# Tuning a minibinder against phosphoglycerate mutase

The starting design is an 85-residue helical minibinder, set against phosphoglycerate mutase from Alphaproteobacteria. Every structure and binding effect here is computed, not measured.

Target: MPKLLLIRHCQSTGTHPDAPLSEAGAKAAEALITRLRDLAPDAVYSSPYARAHATVRPFAISAGLSVGLDDRLRERVLSDRDLENRLDHVRRSFAEPDYRAPGGESLNETMQRAIAALTDIAAAGHWLPAVSSHRNLIASVLRSMDTAFGFEQWLDLRTPDLFEVELDAGRPIRFVRLDALRGPAAKLYAR

Starting design: MEKFTEEEIELILELAYDHFRGFNVDEKTAKKALKQIREVLTDDRLDDKSKEQIRKGLFDGNPEAILYYIGQFLKNNGFEPKILQ

Predicted starting complex, target first:
Amino acid sequence: MPKLLLIRHCQSTGTHPDAPLSEAGAKAAEALITRLRDLAPDAVYSSPYARAHATVRPFAISAGLSVGLDDRLRERVLSDRDLENRLDHVRRSFAEPDYRAPGGESLNETMQRAIAALTDIAAAGHWLPAVSSHRNLIASVLRSMDTAFGFEQWLDLRTPDLFEVELDAGRPIRFVRLDALRGPAAKLYAR
Amino acid sequence: MEKFTEEEIELILELAYDHFRGFNVDEKTAKKALKQIREVLTDDRLDDKSKEQIRKGLFDGNPEAILYYIGQFLKNNGFEPKILQ
């Protein structure tokens, strides 16, 4: 059965499509080279947003792979305006997946374009494609396989975060969360 | 559950400050927010579930999760700080 890696981008400096990785995010993207090399993906795809592309570009260069950009992997547009209490709108989306804030996408709309992209990528004849995307998009796909995936799970997604997703008959059916890169506090808890 | 150590507090404040810089929060607002964060982390009323979630966020390097639970404590005590975006 086809599998792919689904990756949430490393820490960024903002939410604008052109916002780059932070200094910490860029270091994490470099550290991701070894982690991805161990998994040995043979293709790389990304959202066109700078932060998602920059997350996988170091690995892609080291492996001699190009990065395929797919607009369907871009982050959920929550709204076309600044929202008060942004997290309340996100929480509501998990209770009401068809909910749209003004000018925005619903969680279900994001899921539909995400699954279409992942299905096409999985069908392209790769052994293991790696796919770089965003928090809401990834949560929408994981929720399609596990309805218990809600707001707290969305909040707890890491930067970066890595999932192995299995597809069957053109649909995601199962996922496993892979070990993360260690955070700055790991030394406090290693004792 | 144990109180946060000074080492934990300093790392939390560093993560929060880096997060605020990433969203262009002005220095004065960031400084006020860091003071509030420290006050929450040392408040005896902070429950064990919140401490557990904040420690998980610290271990994961996840300032938004940390700030969410700090914000919930402040809301329950009559404040709604704008510490996430």
């Amino acid at each position: 059965m086809p599998k792919l890696l689904l990756i949430r981008h490393c820490q960024s400096t903002g939410t604008h499509p052109d916002a780059p990785l932070s200094e910490a995010g860029a270091k994490a993207a470099e550290a991701l080279i070894t982690r991805l090399r161990d998994l040995a993906p043979d293709a790389v795809y990304s959202s066109p947003y700078a932060r998602a592309h920059a997350t996988v570009r170091p690995f892609a260069i080291s492996a001699g792979l190009s990065v395929g950009l797919d607009d369907r992997l871009r982050e959920r547009v929550l709204s076309d305006r600044d929202l008060e209490n942004r997290l309340d709108h996100v929480r509501r989306s998990f209770a009401e997946p068809d909910y749209r804030a003004p000018g925005g996408e619903s969680l279900n709309e994001t899921m539909q374009r995400a699954i279409a992209a992942l299905t096409d990528i999985a069908a392209a004849g790769h052994w293991l494609p790696a796919v770089s995307s965003h928090r809401n998009l990834i949560a929408s796909v994981l929720r399609s396989m596990d309805t218990a995936f809600g707001f707290e799970q969305w909040l707890d997604l890491r930067t970066p975060d890595l999932f192995e997703v299995e597809l069957d008959a053109g649909r995601p059916i199962r996922f496993v969360r892979l070990d993360a890169l260690r955070g700055p506090a790991a030394k406090l808890y290693a004792r | 559950m144990e109180k946060f150590t000074e080492e934990e507090i300093e790392l939390i404040l560093e993560l929060a400050y880096d997060h605020f810089r990433g969203f262009n929060v002005d220095e004065k607002t960031a400084k006020k927010a860091l003071k509030q964060i420290r006050e929450v982390l040392t408040d005896d009323r902070l429950d064990d579930k919140s401490k557990e979630q904040i420690r998980k966020g610290l271990f994961d390097g996840n300032p938004e999760a940390i700030l969410y639970y700090i914000g919930q404590f402040l809301k329950n005590n009559g404040f709604e700080p704008k510490i996430l975006q």

The binder's first and third helices rest on the target's A185, L188 and Y189. Its fourth helix lays Y68 and Y69 against target L155 and pairs E64 with target R135, while its loop residue N62 hydrogen-bonds to the target backbone. All swaps are in the binder, and residue numbers above 85 always belong to the target.

## Trial 1: E8D, G22D and F23N

What do three swaps in helix 1 do?

Prediction: The design binds more tightly than the start and becomes the current lead. Position 8 loses its hydrogen bond to Y189, position 23 leaves target G14, and D22 finds no steady partner. The pose shifts, however, giving salt bridges from binder D60 to R158 and binder E64 to R86, which may outweigh the losses.

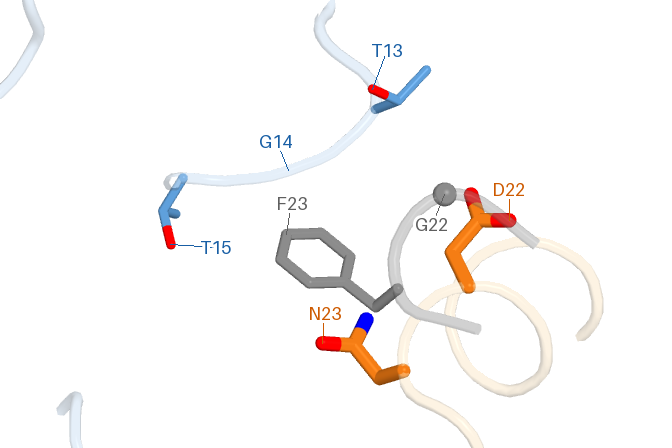
F23N and G22D near target T13, G14 and T15, with old side chains gray, new ones orange and target residues blue. These views use one predicted model apiece and draw its polar contacts as dashes; some don't hold up in repeat predictions, and the text doesn't count them.

## Trial 2: Y69I and Q85Y

Can a tyrosine leave helix 4 while another appears at the tail?

Prediction: The pair strongly destabilizes the complex, leaving no reliable pose. Binder Y69 had packed against E152 and L155 and hydrogen-bonded to D156, whereas binder Q85 had no steady contact. Losing the ring and hydroxyl is the likelier cause.

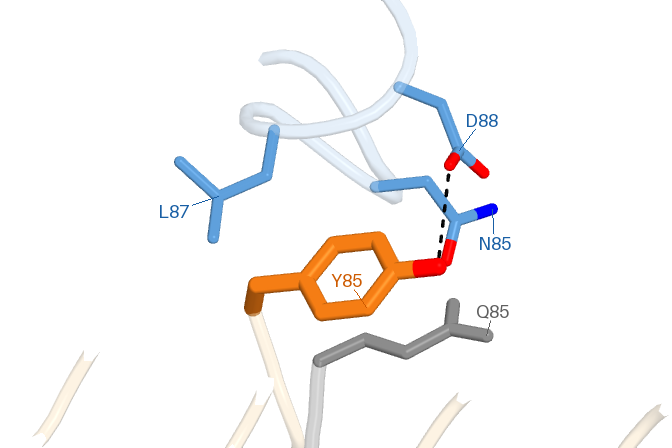
Q85Y beside target N85, L87 and D88.

## Trial 3: N62H and E64M

How do histidine and methionine fare around the start of helix 4?

Prediction: Binding is severely impaired, and the binder cannot be placed with confidence. Its N62 had hydrogen-bonded to the L155 backbone, and its E64 had paired with R86 and R135. Methionine cannot form those salt bridges, though either swap could be responsible.

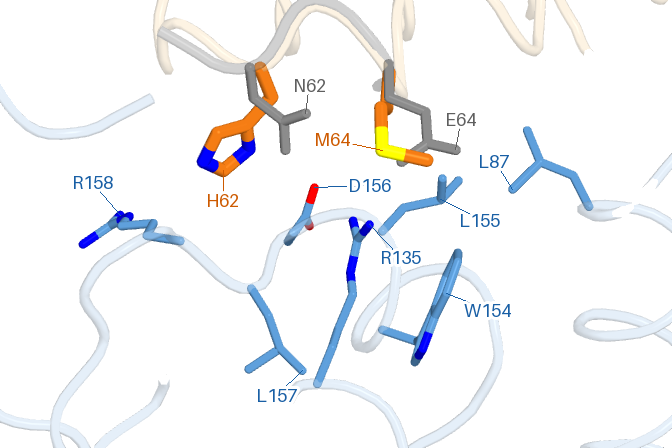
E64M and N62H with target L87, R135 and W154 through R158.

## Trial 4: N62H and Q85E

What if the histidine comes with an acidic tail instead?

Prediction: This also scores far below the current lead, again without a trustworthy pose. Binder Q85 had no steady contact to lose, so suspicion falls on N62H. A bulkier ring may not fit where asparagine meets the target backbone.

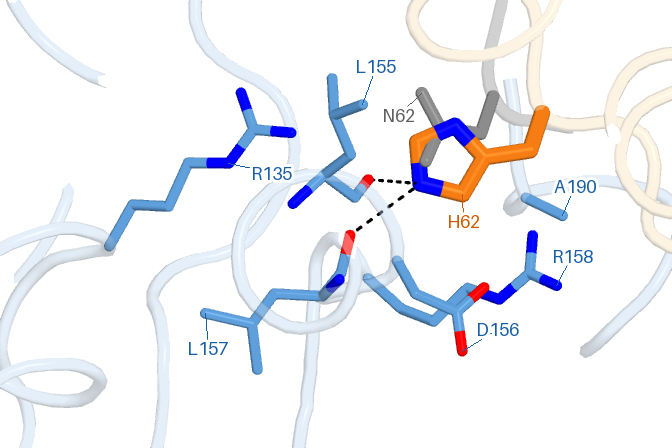
N62H near target R135 and L155 through R158.

## Trial 5: D8E and F59M

What follows from restoring glutamate at 8 and putting methionine at 59?

Prediction: The swaps stabilize the complex, and both carry forward. The longer E8 regains the hydrogen bond to Y189. Where F59 lay against R182 and G183, the flexible M59 meets A186 and Y189. The pose shifts, returning binder L11 and L58 to A185, so the gain may be shared across this patch.

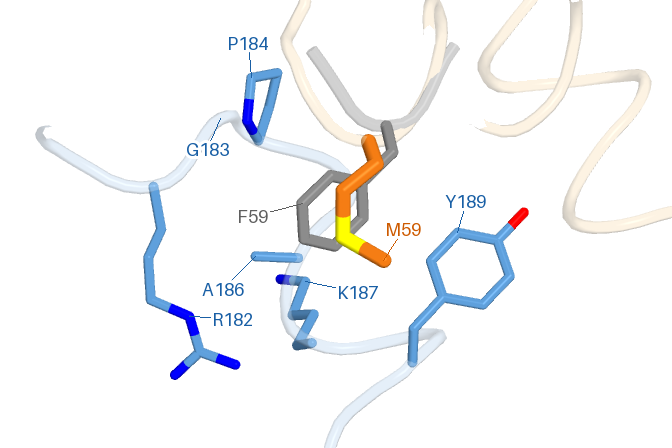
F59M among target R182, G183, P184, A186, K187 and Y189.

## Trial 6: D22L

Does position 22 prefer aspartate or leucine?

Prediction: Leucine improves binding and joins the current lead. The aspartate only grazed target Q11, while leucine packs against it, probably burying more surface without the cost of shielding a charge from water. The gain comes despite binder Y69 losing its hydrogen bond to D156.

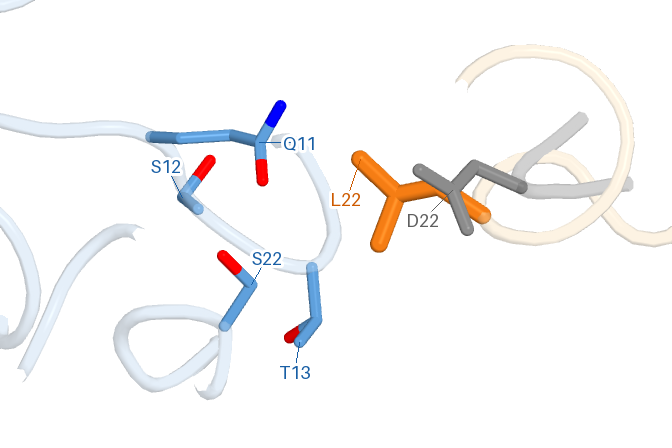
D22L beside target Q11, S12, T13 and S22.

## Trial 7: M59G and A65Y

What happens when one side chain vanishes and another grows?

Prediction: The design binds much more weakly. Glycine gives up methionine's packing on Y189, and Y65 meets L155, as alanine already did. The pose shifts and helix 1 loses contacts with A185, L188 and Y189. Crowding at 65 or a gap and looser helix at 59 could explain it.

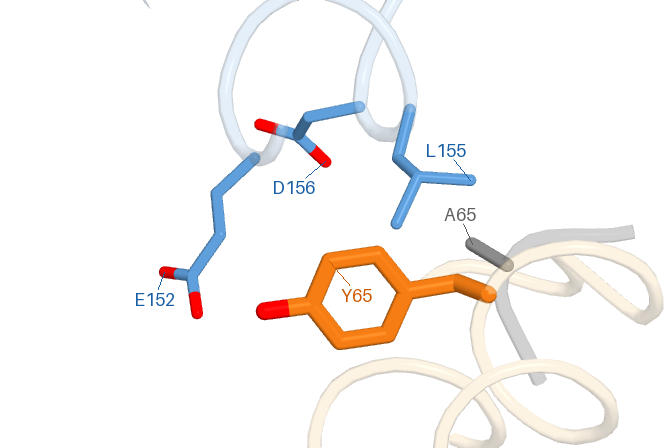
A65Y near target E152, L155 and D156.

## Trial 8: R45K and R55Y

How does replacing two arginines play out?

Prediction: The result scores above the current lead and replaces it. Neither residue at 45 holds a steady target contact, and Y55 only brushes Y189, where arginine had packed. Binder E7 also loses its packing on L188. The contacts do not explain this gain.

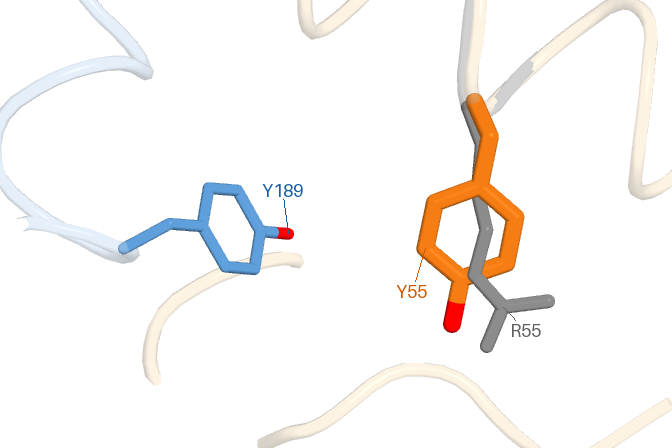
R55Y next to target Y189.

## Trial 9: Q85L

Does a hydrophobic last residue matter?

Prediction: Binding is essentially unchanged, so the swap is not kept. Glutamine had no steady partner and leucine just skims target L87, perhaps too lightly to count.

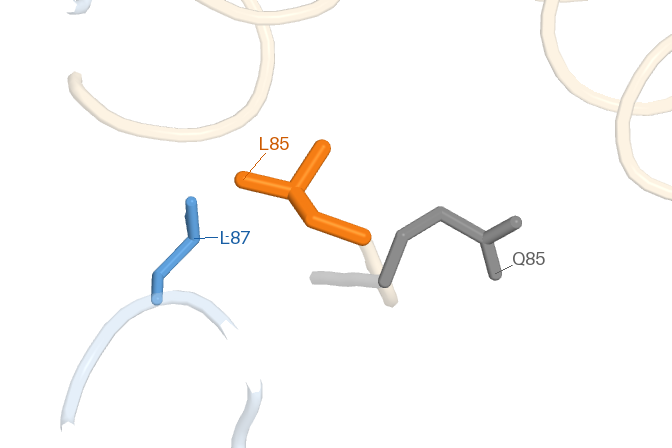
Q85L beside target L87.

## Trial 10: E7Y and L11V

What about a larger residue at 7 and a smaller one at 11?

Prediction: The complex is greatly destabilized. Y7 packs against L188, which glutamate hardly reached, but V11 keeps only L188 and lets go of P184 and A185. Valine is shorter than leucine and less suited to helices, making it a plausible cause.

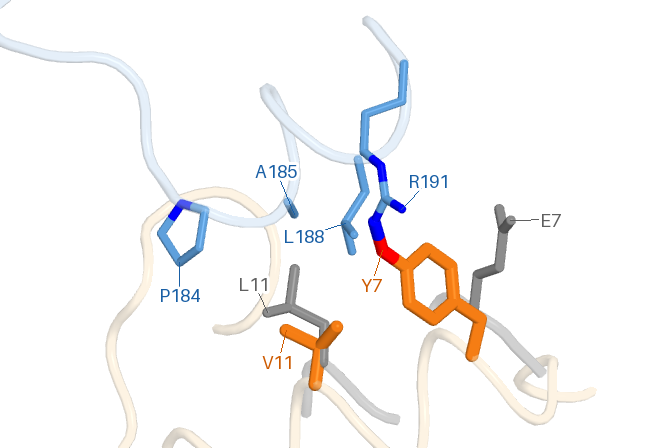
L11V and E7Y with target P184, A185, L188 and R191.

## Trial 11: D60Y, E64I, A65L and Y69K

How does the middle of the interface take four swaps at once?

Prediction: They impair binding drastically, and no dependable pose emerges. Binder D60 had rested on R158, E64 had paired with R135, and E64, A65 and Y69 had all packed around L155. With so much changed, no single swap can be blamed.

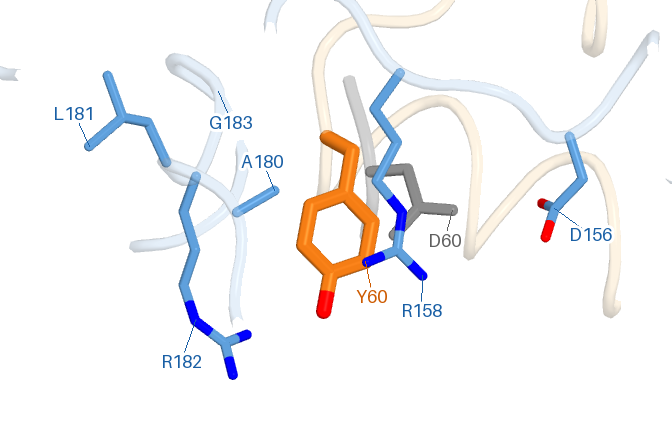
D60Y near target D156, R158 and A180 through G183.

## Trial 12: L58Y and E64Q

What do an aromatic at 58 and an amide at 64 bring?

Prediction: This design falls far below the current lead. Q64 still touches L155, but a hydrogen bond replaces the salt bridge to R135. Y58 loses leucine's contact with A185, and binder E8 and L11 slip off Y189 and A185. Both the missing charge and the extra bulk may contribute.

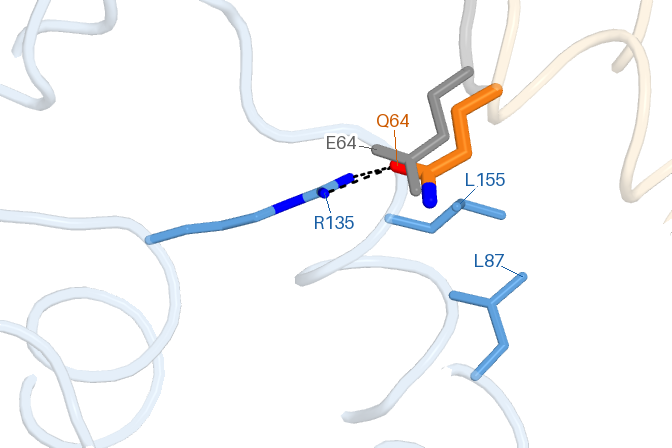
E64Q with target L87, R135 and L155.

## Trial 13: Q53E and L58I

How does helix 3 respond to an added acid and a leucine isomer?

Prediction: Binding weakens. Glutamine barely reached E152, while E53 puts negative charge near both E152 and D156. I58 only grazes A185 and Y189, where leucine packed on A185. New salt bridges from binder K49 and K56 to those target acids apparently do not compensate.

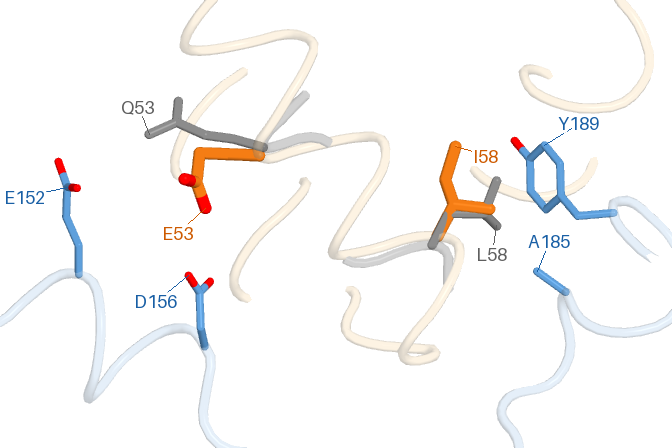
L58I and Q53E with target E152, D156, A185 and Y189.

## Trial 14: L22M, L58A and Y69W

Can three hydrophobic side chains be exchanged for others?

Prediction: The trio destabilizes the complex. M22 keeps the packing on target Q11, but A58 loses A185, and W69 rests on E152 instead of L155. Binder E8 and L11 again leave Y189 and A185, suggesting that L58 helps seat helix 1.

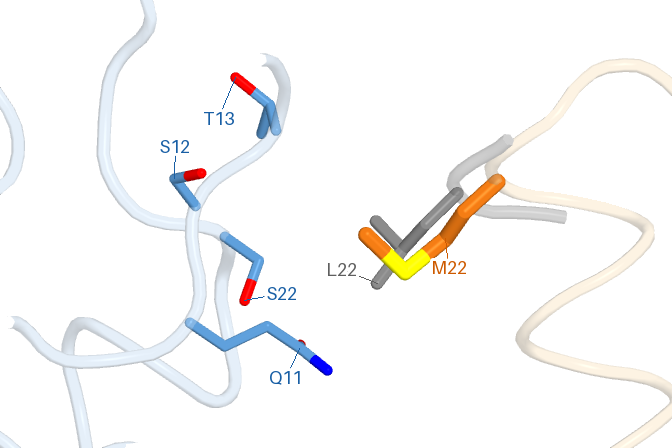
L22M beside target Q11, S12, T13 and S22.

## Trial 15: D47P, Q53K, L84P and Q85L

What comes of two loop prolines, a lysine and a tail leucine?

Prediction: The design binds more tightly, and all four swaps are kept. K53 turns glutamine's faint contact with E152 into a salt bridge, and binder L85 now packs on target L87. Positions 47 and 84 still have no steady target contact, though proline may stiffen their loops. Since Q85L alone was neutral, the salt bridge is an appealing explanation, but it is not isolated.

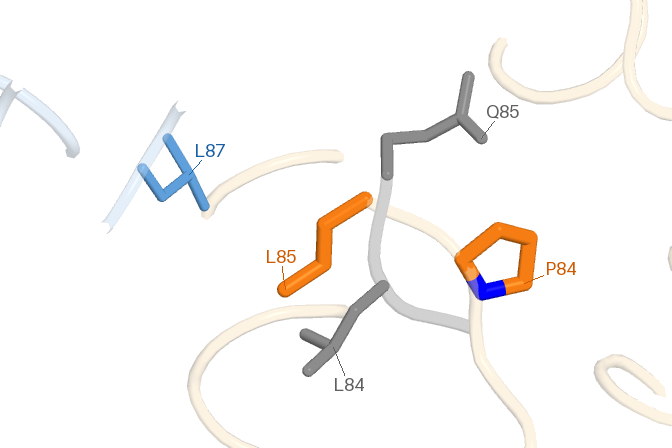
Q85L and L84P near target L87.

## The resulting design

Trial 15 gives the best design overall, predicted to bind far more tightly than the start, with a confidently modelled interface. It carries G22L, F23N, R45K, D47P, Q53K, R55Y, F59M, L84P and Q85L.

Final design: MEKFTEEEIELILELAYDHFRLNNVDEKTAKKALKQIREVLTDDKLPDKSKEKIYKGLMDGNPEAILYYIGQFLKNNGFEPKIPL

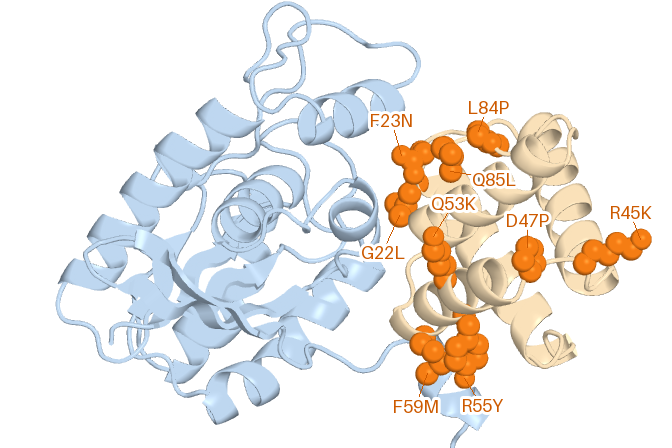
The whole final complex, with the target pale blue, the binder pale orange and side chains that differ from the start as orange spheres.

## What this target wants

The predictions favor a binder that holds two patches. Around target L155, that means asparagine at 62 for the backbone hydrogen bond, glutamate at 64 facing R86 and R135, a small residue at 65, and tyrosines at 68 and 69, although 68 was never varied. Along target P184 to Y189, it means leucines at 11 and 58, methionine at 59, and a glutamate at 8 that reaches Y189.

At the edges, they favor leucine over aspartate at 22, against target Q11, and lysine at 53, facing E152. Only the former is shown by a lone swap, so the other preferences are inferences.

The changes to avoid are those found in designs predicted to bind more weakly: histidine at 62, loss of the charge at 64, an acid at 53, a shorter side chain at 11, glycine at 59, bulk at 65, and replacing L58 or Y69.